# Substitutions in a minibinder against a Propionibacterium cupin domain protein

The target was a cupin domain protein from Propionibacterium.

Target sequence: MGDGQTTRTENVVRTGIVAELPLVAESIVSRILVDNDLLQVTQFTFGAGQTLSEHTSSRAAVVQVLEGELVFRLNGEDNLLRAGDCLYMAPDTPHSVRAETDCRMALVLVDPQG

Starting binder sequence: SLGKYPYRLVIILEPDPDDPGKYKAPVALYPKGGLRPLVELHAMIKKGSDERVMRILRRFGRVVLNFAKVKEPDVEFYRLN

In silico complex, binder last:
């Protein structure tokens, strides 16, 4: 049973996440903040130069960059995102990620059949 | 567990099934006898020497403990293949 798991009818408030999910050098750190049968919210930190290899998800995704700079490669095209920028990825879109700086992002995964 | 502290810090190191060049490691803090973690982080760490990987995992353990304001847990480490 994972951290952040609740039912869809439970309200969740998470505060102080920046302090509670710091950057760890040479790694990517993630923490699930909300996890129910509608959606999952995860926050990530990336050490500069860290990558996520190309993959797909059956869920739709919204990414918001909170700090730093990330390059998302979507269907072979690079997209540089900075703090405040937003990205929507349709289900099954091949993508990879590279951190240009130390960075933080929020990810919301939504089950399209929800 | 019959450990001496009211919390268990559990670290599981395993190959990342989505990236053969990395490990994936849940680092989670449980209350004694509890099935649901108070805090869980996932580390994705490039493969390398055991010394480097353990150094990074010790940092993760400290982060989890600081977040939960827990000073002394019973620590469990598992390496999965």
């Amino acid at each position: 049973m994972g951290d952040g798991q609740t039912t869809r009818t439970e309200n969740v408030v998470r505060t102080g996440i920046v302090a509670e999910l710091p950057l760890v050098a040479e790694s990517i750190v993630s923490r699930i903040l909300v996890d129910n049968d509608l959606l999952q919210v995860t926050q990530f930190t990336f050490g500069a130069g860290q990558t996520l290899s190309e993959h797909t998800s059956s869920r739709a995704a919204v990414v918001q960059v909170l700090e730093g700079e990330l390059v998302f490669r979507l269907n072979g095209e690079d997209n540089l995102l900075r703090a405040g920028d937003c990205l929507y990825m349709a289900p099954d879109t091949p993508h990879s990620v590279r951190a240009e700086t130390d960075c933080r992002m929020a990810l919301v995964l939504v089950d399209p059949q929800g | 567990s019959l450990g001496k502290y009211p919390y268990r810090l559990v670290i599981i190191l395993e190959p990342d099934p989505d990236d053969p060049g990395k490990y994936k490691a849940p680092v989670a803090l449980y209350p004694k006898g509890g099935l649901r973690p108070l805090v869980e982080l996932h580390a994705m760490i490039k493969k390398g020497s055991d010394e480097r990987v353990m150094r990074i995992l010790r940092r993760f353990g400290r982060v989890v403990l600081n977040f939960a304001k827990v000073k002394e847990p019973d620590v469990e480490f598992y390496r999965l293949n």

All structures and outcomes described here were predicted by computer, and none was measured.

## 1. p.Arg36Thr + p.Leu38Lys + p.Leu41Trp

In the starting binder, loop residue Arg36 grazed the target's N-terminus. On binder strand 3, Leu38 brushed target Arg31, and Leu41 rested against target Val29 and Arg31. Replacing all three gave a predicted loss, so the starting design remained the current lead.

The model could not place this variant with confidence. Tryptophan may have been too bulky for the space that Leu41 occupied, but its effect could not be separated from the other substitutions.

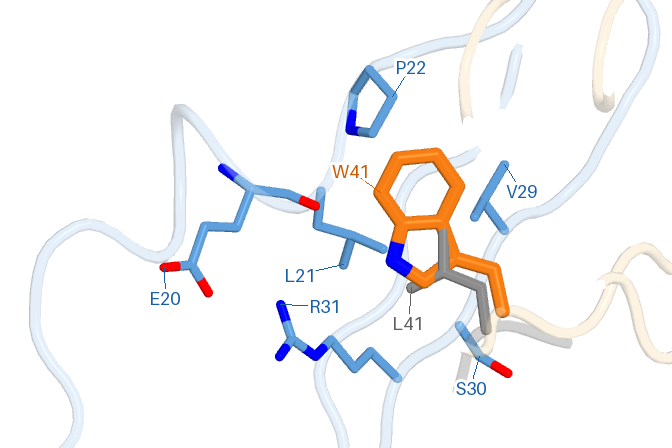
The p.Leu41Trp site, with the old side chain in gray, the new one in orange, and target residues including Leu21, Val29 and Arg31 in blue. Only one of the repeated predictions is pictured each time, with dashes for its possible hydrogen bonds; some don't hold up in repeat predictions, and the text doesn't count them.

## 2. p.Phe60Asp

Phe60, on the binder's helix, lay against target Val24, Ser27 and Val29. With aspartate there, the design came out far behind in the prediction. No reliable pose emerged, probably because burying a charge against valines costs it its water and offers no polar partner in return.

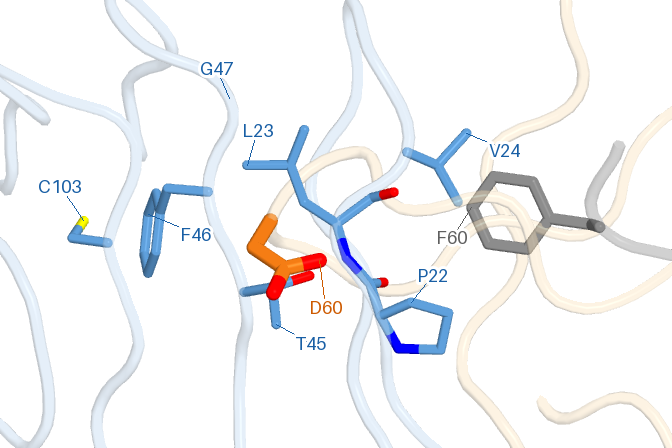
The p.Phe60Asp variant laid onto the earlier design's pose, near target Pro22, Leu23 and Val24.

## 3. p.Met44Val

Binder Met44, on strand 3, formed a backbone hydrogen bond with target Ile28 and touched both Ile28 and the target's Phe44. Valine left the prediction about level and was not kept.

The bond and packing with Ile28 survived, while the contact with target Phe44 did not. This suggested that strand pairing, which suits a β-branched residue, mattered more than methionine's reach.

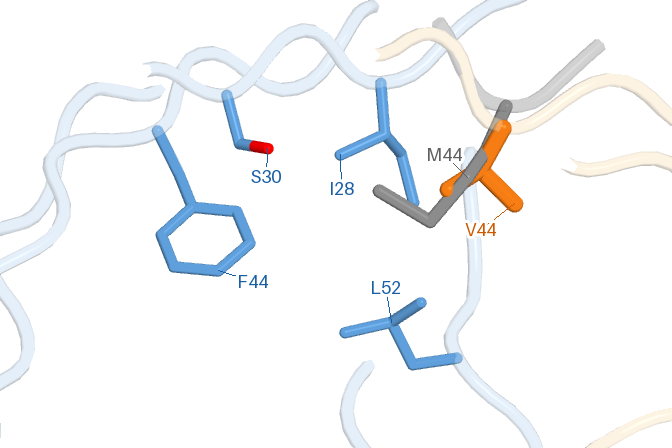
The p.Met44Val site with target Ile28, Ser30, Phe44 and Leu52.

## 4. p.Arg36Ser

Binder Arg36 made only glancing contact with target Met1, Gly2 and Gln5. Shortening it to serine made no appreciable difference to the prediction, and the current lead stood. Serine just reached Met1, so the long, charged side chain had apparently contributed little.

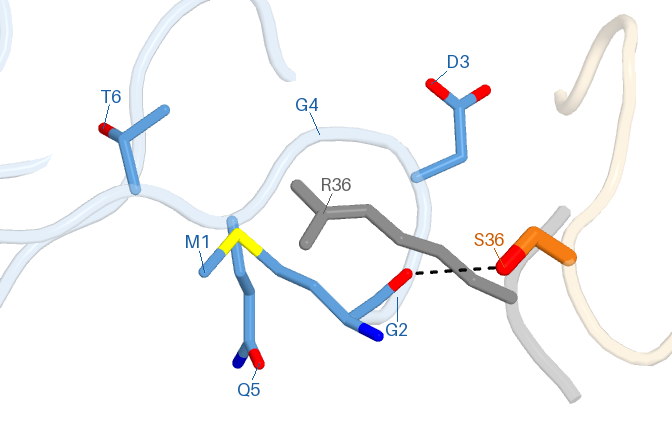
The p.Arg36Ser site beside target residues Met1 to Thr6.

## 5. p.Arg55Leu

On the binder's helix, Arg55 formed a salt bridge with target Glu26. The leucine design was much less likely to bind, by the model, and had no dependable pose. Placing a hydrocarbon beside an acidic group may have been unfavorable, although the result did not establish that the bridge itself was needed.

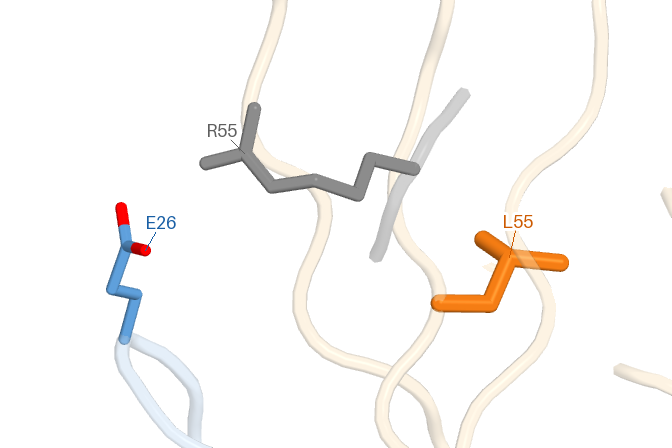
The p.Arg55Leu variant superimposed on the earlier design's pose, with target Glu26.

## 6. p.Arg36Lys

This substitution preserved the positive charge of binder Arg36, which skimmed target Met1, Gly2 and Gln5. The design roughly tied with the current lead in the prediction and was set aside.

Lysine made the same light contacts, again suggesting a tolerant position. The salt bridge from binder Arg55 to target Glu26 disappeared at no evident cost, so its loss alone probably did not explain design 5.

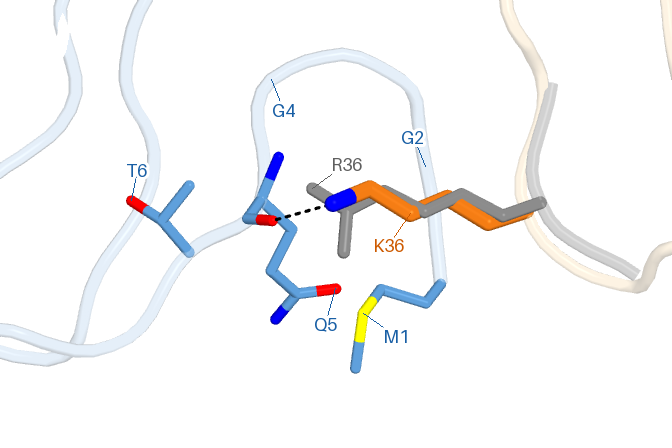
The p.Arg36Lys site with target residues including Met1, Gly2 and Gln5.

## 7. p.Pro37Ala

Binder Pro37, in the loop before strand 3, had no consistent contact with the target. Alanine brought a large predicted loss, and the model settled on no clear complex. The contacts did not explain this. Alanine may have loosened the loop without supplying any compensating interaction.

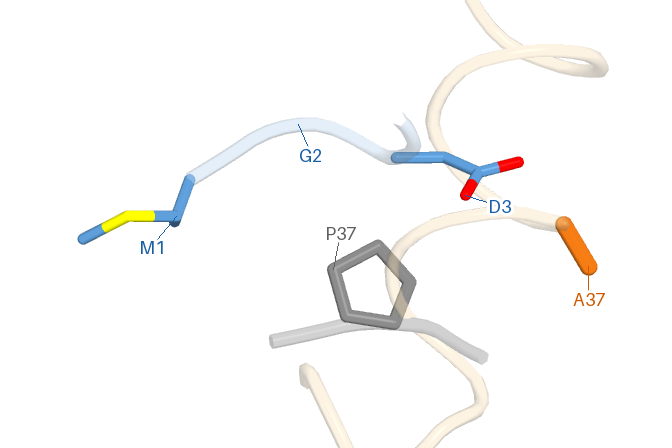
The p.Pro37Ala variant laid onto the earlier design's pose, beside target Met1, Gly2 and Asp3.

## 8. p.Leu13Asp + p.Pro37Ala + p.Phe67Ile

Neither Leu13, on binder strand 1, nor Pro37 touched the target steadily, whereas Phe67 on the helix leaned on target Glu20. The combination fell far behind in the prediction and was dropped.

Its position on the target was uncertain. Since p.Pro37Ala had caused a large loss alone, the result said little about the other substitutions, though aspartate is generally a poor strand former.

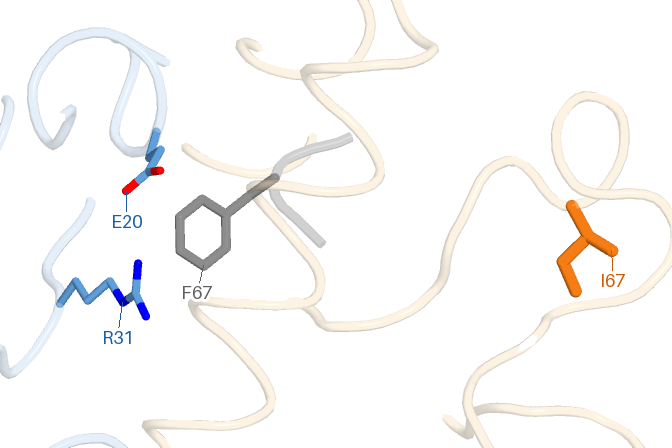
The p.Phe67Ile site, with the variant overlaid on the earlier design's pose, near target Glu20 and Arg31.

## 9. p.Lys22Tyr

Lys22, on binder strand 2, donated a hydrogen bond to the backbone of target Thr51. Tyrosine produced a predicted gain, and this design became the current lead.

Tyr22 still bonded to Thr51 and added both packing and a hydrogen bond with target Gln50. A broad ring with a polar tip plausibly suited this polar patch. Elsewhere, binder Lys46 gained a backbone bond with target Glu26, while binder Met44, Arg55 and Phe60 lost their contacts with target Phe44, Glu26 and Ser27, respectively.

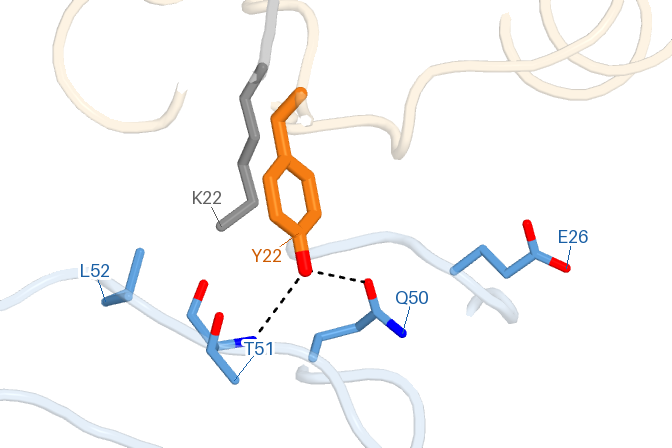
The p.Lys22Tyr site with target Glu26, Gln50, Thr51 and Leu52.

## 10. p.Phe60Trp

In the current lead, binder Phe60 sat against target Val24 and Val29. Tryptophan made the design much less likely to bind, by the model, and was not carried forward.

The larger ring touched both valines and target Ser27, and binder Ile56 met target Glu26, but binder Glu40 lost a backbone hydrogen bond to target Asp3. The extra bulk may have pushed the binder out of its preferred seating.

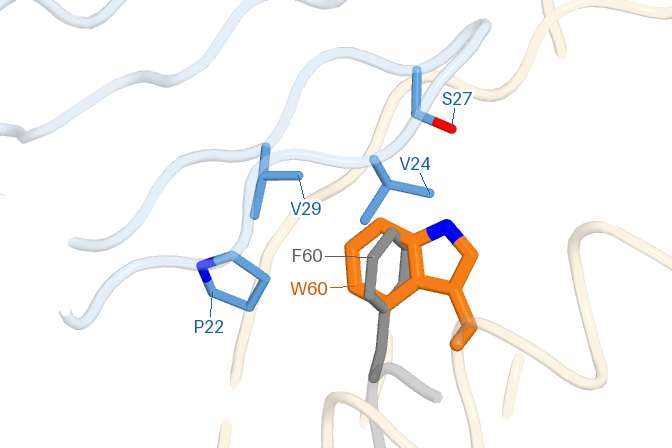
The p.Phe60Trp site facing target Pro22, Val24, Ser27 and Val29.

## 11. p.Phe60Val

The same binder phenylalanine, lying over target Val24 and Val29, was changed to valine. The result was a large predicted gain, making this design, with Tyr22 and Val60, the current lead.

Val60 itself only grazed Val29. However, binder Leu41 now reached target Leu21, and binder Arg59 hydrogen bonded to the backbone of target Leu23. A small nonpolar residue probably let its neighbors settle closer, a reading consistent with the losses from both bulky tryptophan and charged aspartate.

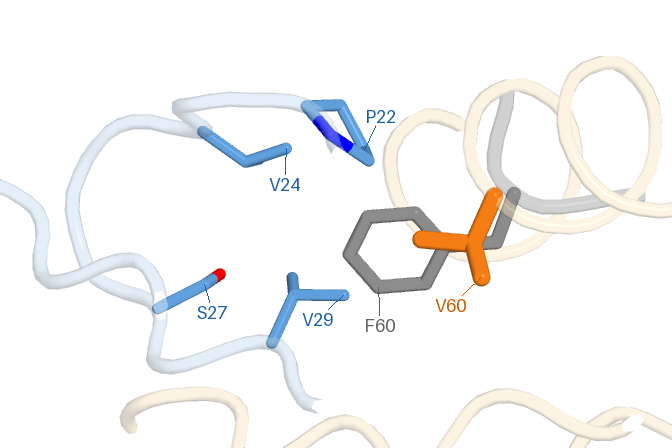
The p.Phe60Val site facing target Pro22, Val24, Ser27 and Val29.

## 12. p.Tyr22Leu

Binder Tyr22 lay against target Gln50 and hydrogen bonded to it and to the target's Thr51 backbone. The leucine design came out behind in the prediction, so tyrosine stayed.

Leucine only brushed target Thr51 and Leu52. Contacts around target Glu26 also shifted, from binder Lys46 and Arg52 to Arg55 and Ile56. Unlike lysine or tyrosine, leucine has no side-chain hydrogen bond donor, which likely contributed to the loss.

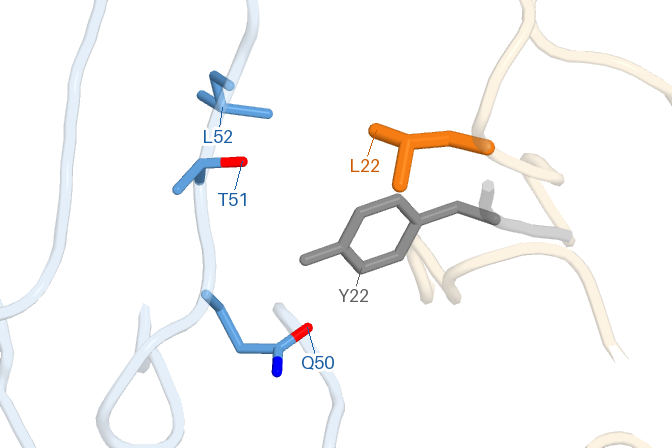
The p.Tyr22Leu site with target Gln50, Thr51 and Leu52.

## 13. p.His42Asn

His42, on binder strand 3, paired through its backbone with target Ser30. The prediction was essentially unchanged with asparagine, and histidine was retained. Asn42 made the same main-chain bond, which presumably depended little on the side chain.

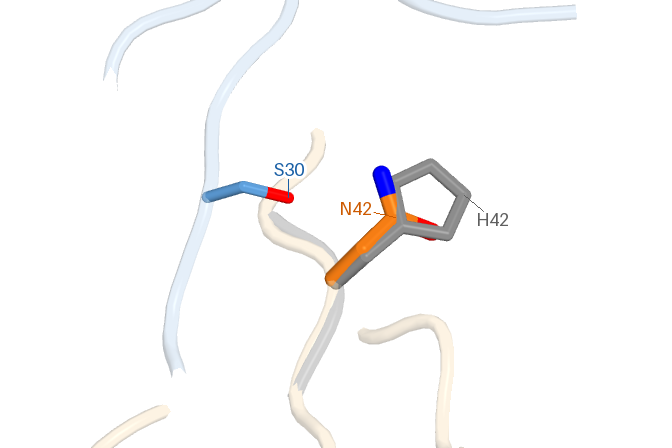
The p.His42Asn site opposite target Ser30.

## 14. p.Met44Phe

In the current lead, binder Met44 paired with the backbone of target Ile28 and nestled against Ile28 and Leu52. A large predicted loss followed its replacement with phenylalanine.

The ring kept the Ile28 interactions but lost Leu52. Binder Tyr22 no longer packed against target Gln50, and binder Lys46 parted from target Glu26, although the helix gained contacts. Given that valine had been tolerated earlier, the rigid ring was probably too large for this site.

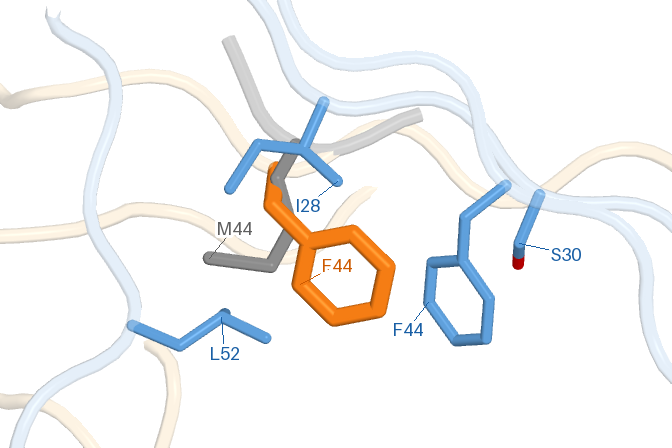
The p.Met44Phe site among target Ile28, Ser30, Phe44 and Leu52.

## 15. p.Val39Tyr

Val39, on binder strand 3, lightly touched target Asp3 and Arg31. By the model, the tyrosine design was far less likely to bind, and the current lead was unchanged.

Tyr39 merely skimmed Arg31, while binder Leu41, Lys46 and Ile56 lost their packing against target Leu21, Glu26 and Val24, respectively. Such scattered changes suggested that the larger residue disturbed the binder's shape or its angle of approach.

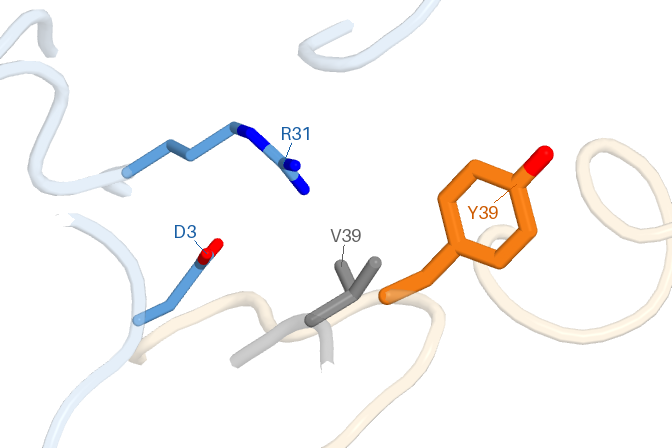
The p.Val39Tyr site with target Asp3 and Arg31.

## 16. p.Asp19Pro

From a binder loop, Asp19 hydrogen bonded to both the backbone and the side chain of target Ser53. Proline led to a predicted loss and was not adopted.

Pro19 made only faint contact with target Thr51 and Ser53, and binder Tyr22 lost its bond to Thr51. The likely cause was that proline's ring could not replace the carboxylate as a hydrogen bond acceptor.

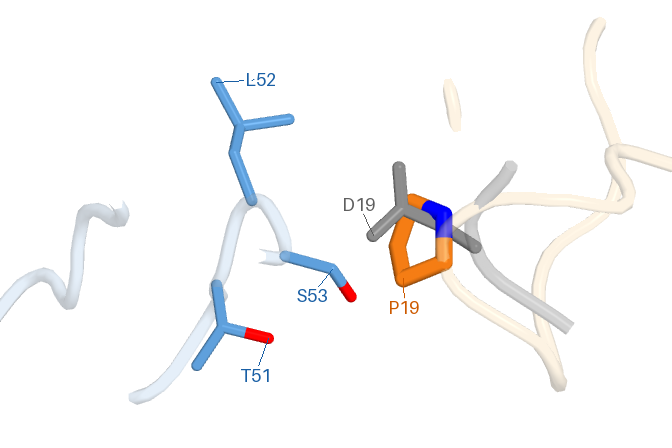
The p.Asp19Pro site beside target Thr51, Leu52 and Ser53.

## 17. p.Pro37Arg + p.Lys46Pro + p.Phe67Ile

In the current lead, binder Pro37 rested on target Gly2, binder Lys46 had packing and a backbone bond with target Glu26, and binder Phe67 lay against target Glu20. The combined design came out ahead in the prediction and became the current lead.

Arg37 kept the Gly2 contact and added a backbone bond with target Met1. Pro46 gave up Glu26 and touched target Gln50, while Ile67 reached target Arg31 as well as Glu20. Nearby, binder Val60 settled onto target Val24, and binder Arg59 lost its bond to target Leu23. The Met1 bond might explain why arginine was accommodated where alanine had not been, but the backgrounds differed, and no single substitution could be credited.

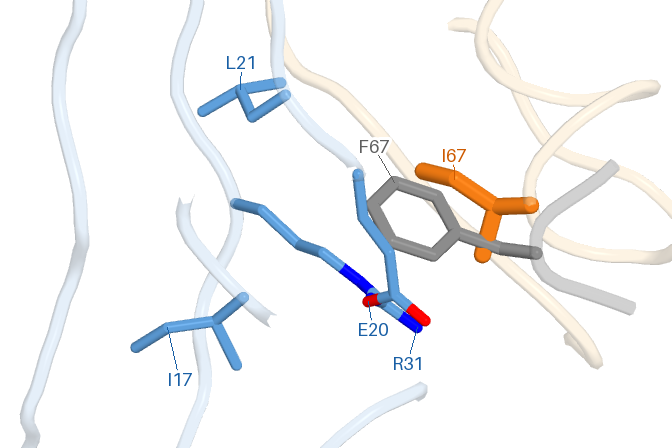
The p.Phe67Ile site with target Ile17, Glu20, Leu21 and Arg31.

## Final design and target preferences

Design 17 was the best overall and finished far ahead of the start in the prediction, with a confidently modelled interface. It carried p.Lys22Tyr + p.Pro37Arg + p.Lys46Pro + p.Phe60Val + p.Phe67Ile.

Final binder sequence: SLGKYPYRLVIILEPDPDDPGYYKAPVALYPKGGLRRLVELHAMIPKGSDERVMRILRRVGRVVLNIAKVKEPDVEFYRLN

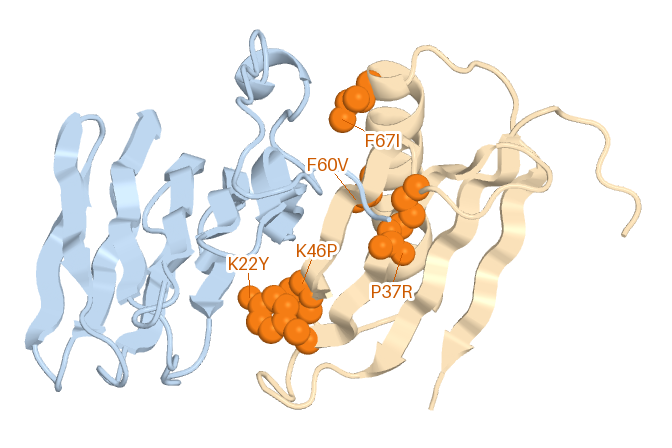
The whole final complex, with the target in pale blue, the binder in pale orange, and side chains that differ from the start as orange spheres.

The predictions favored a binder strand paired with target Ile28 and Ser30 through the backbones of positions 44 and 42. Histidine or asparagine served at 42, and methionine or valine at 44, while Leu41 covered target Leu21, Val29 and Arg31. On the binder's helix, they favored a small nonpolar residue at 60, near target Val24 and Val29, accompanied by Val63 against target Pro22 and Arg52 bridging to target Glu26.

Along target Gln50 to Ser53, the model preferred hydrogen-bonding side chains, namely tyrosine at binder position 22 and aspartate at 19. Binder position 36 was permissive, and Arg37, Pro46 and Ile67 were supported only as a set. The predictions argued against aspartate or tryptophan at 60, aromatic bulk at 39 or 44, alanine at 37, leucine at 55, and nonpolar replacements at 19 or 22.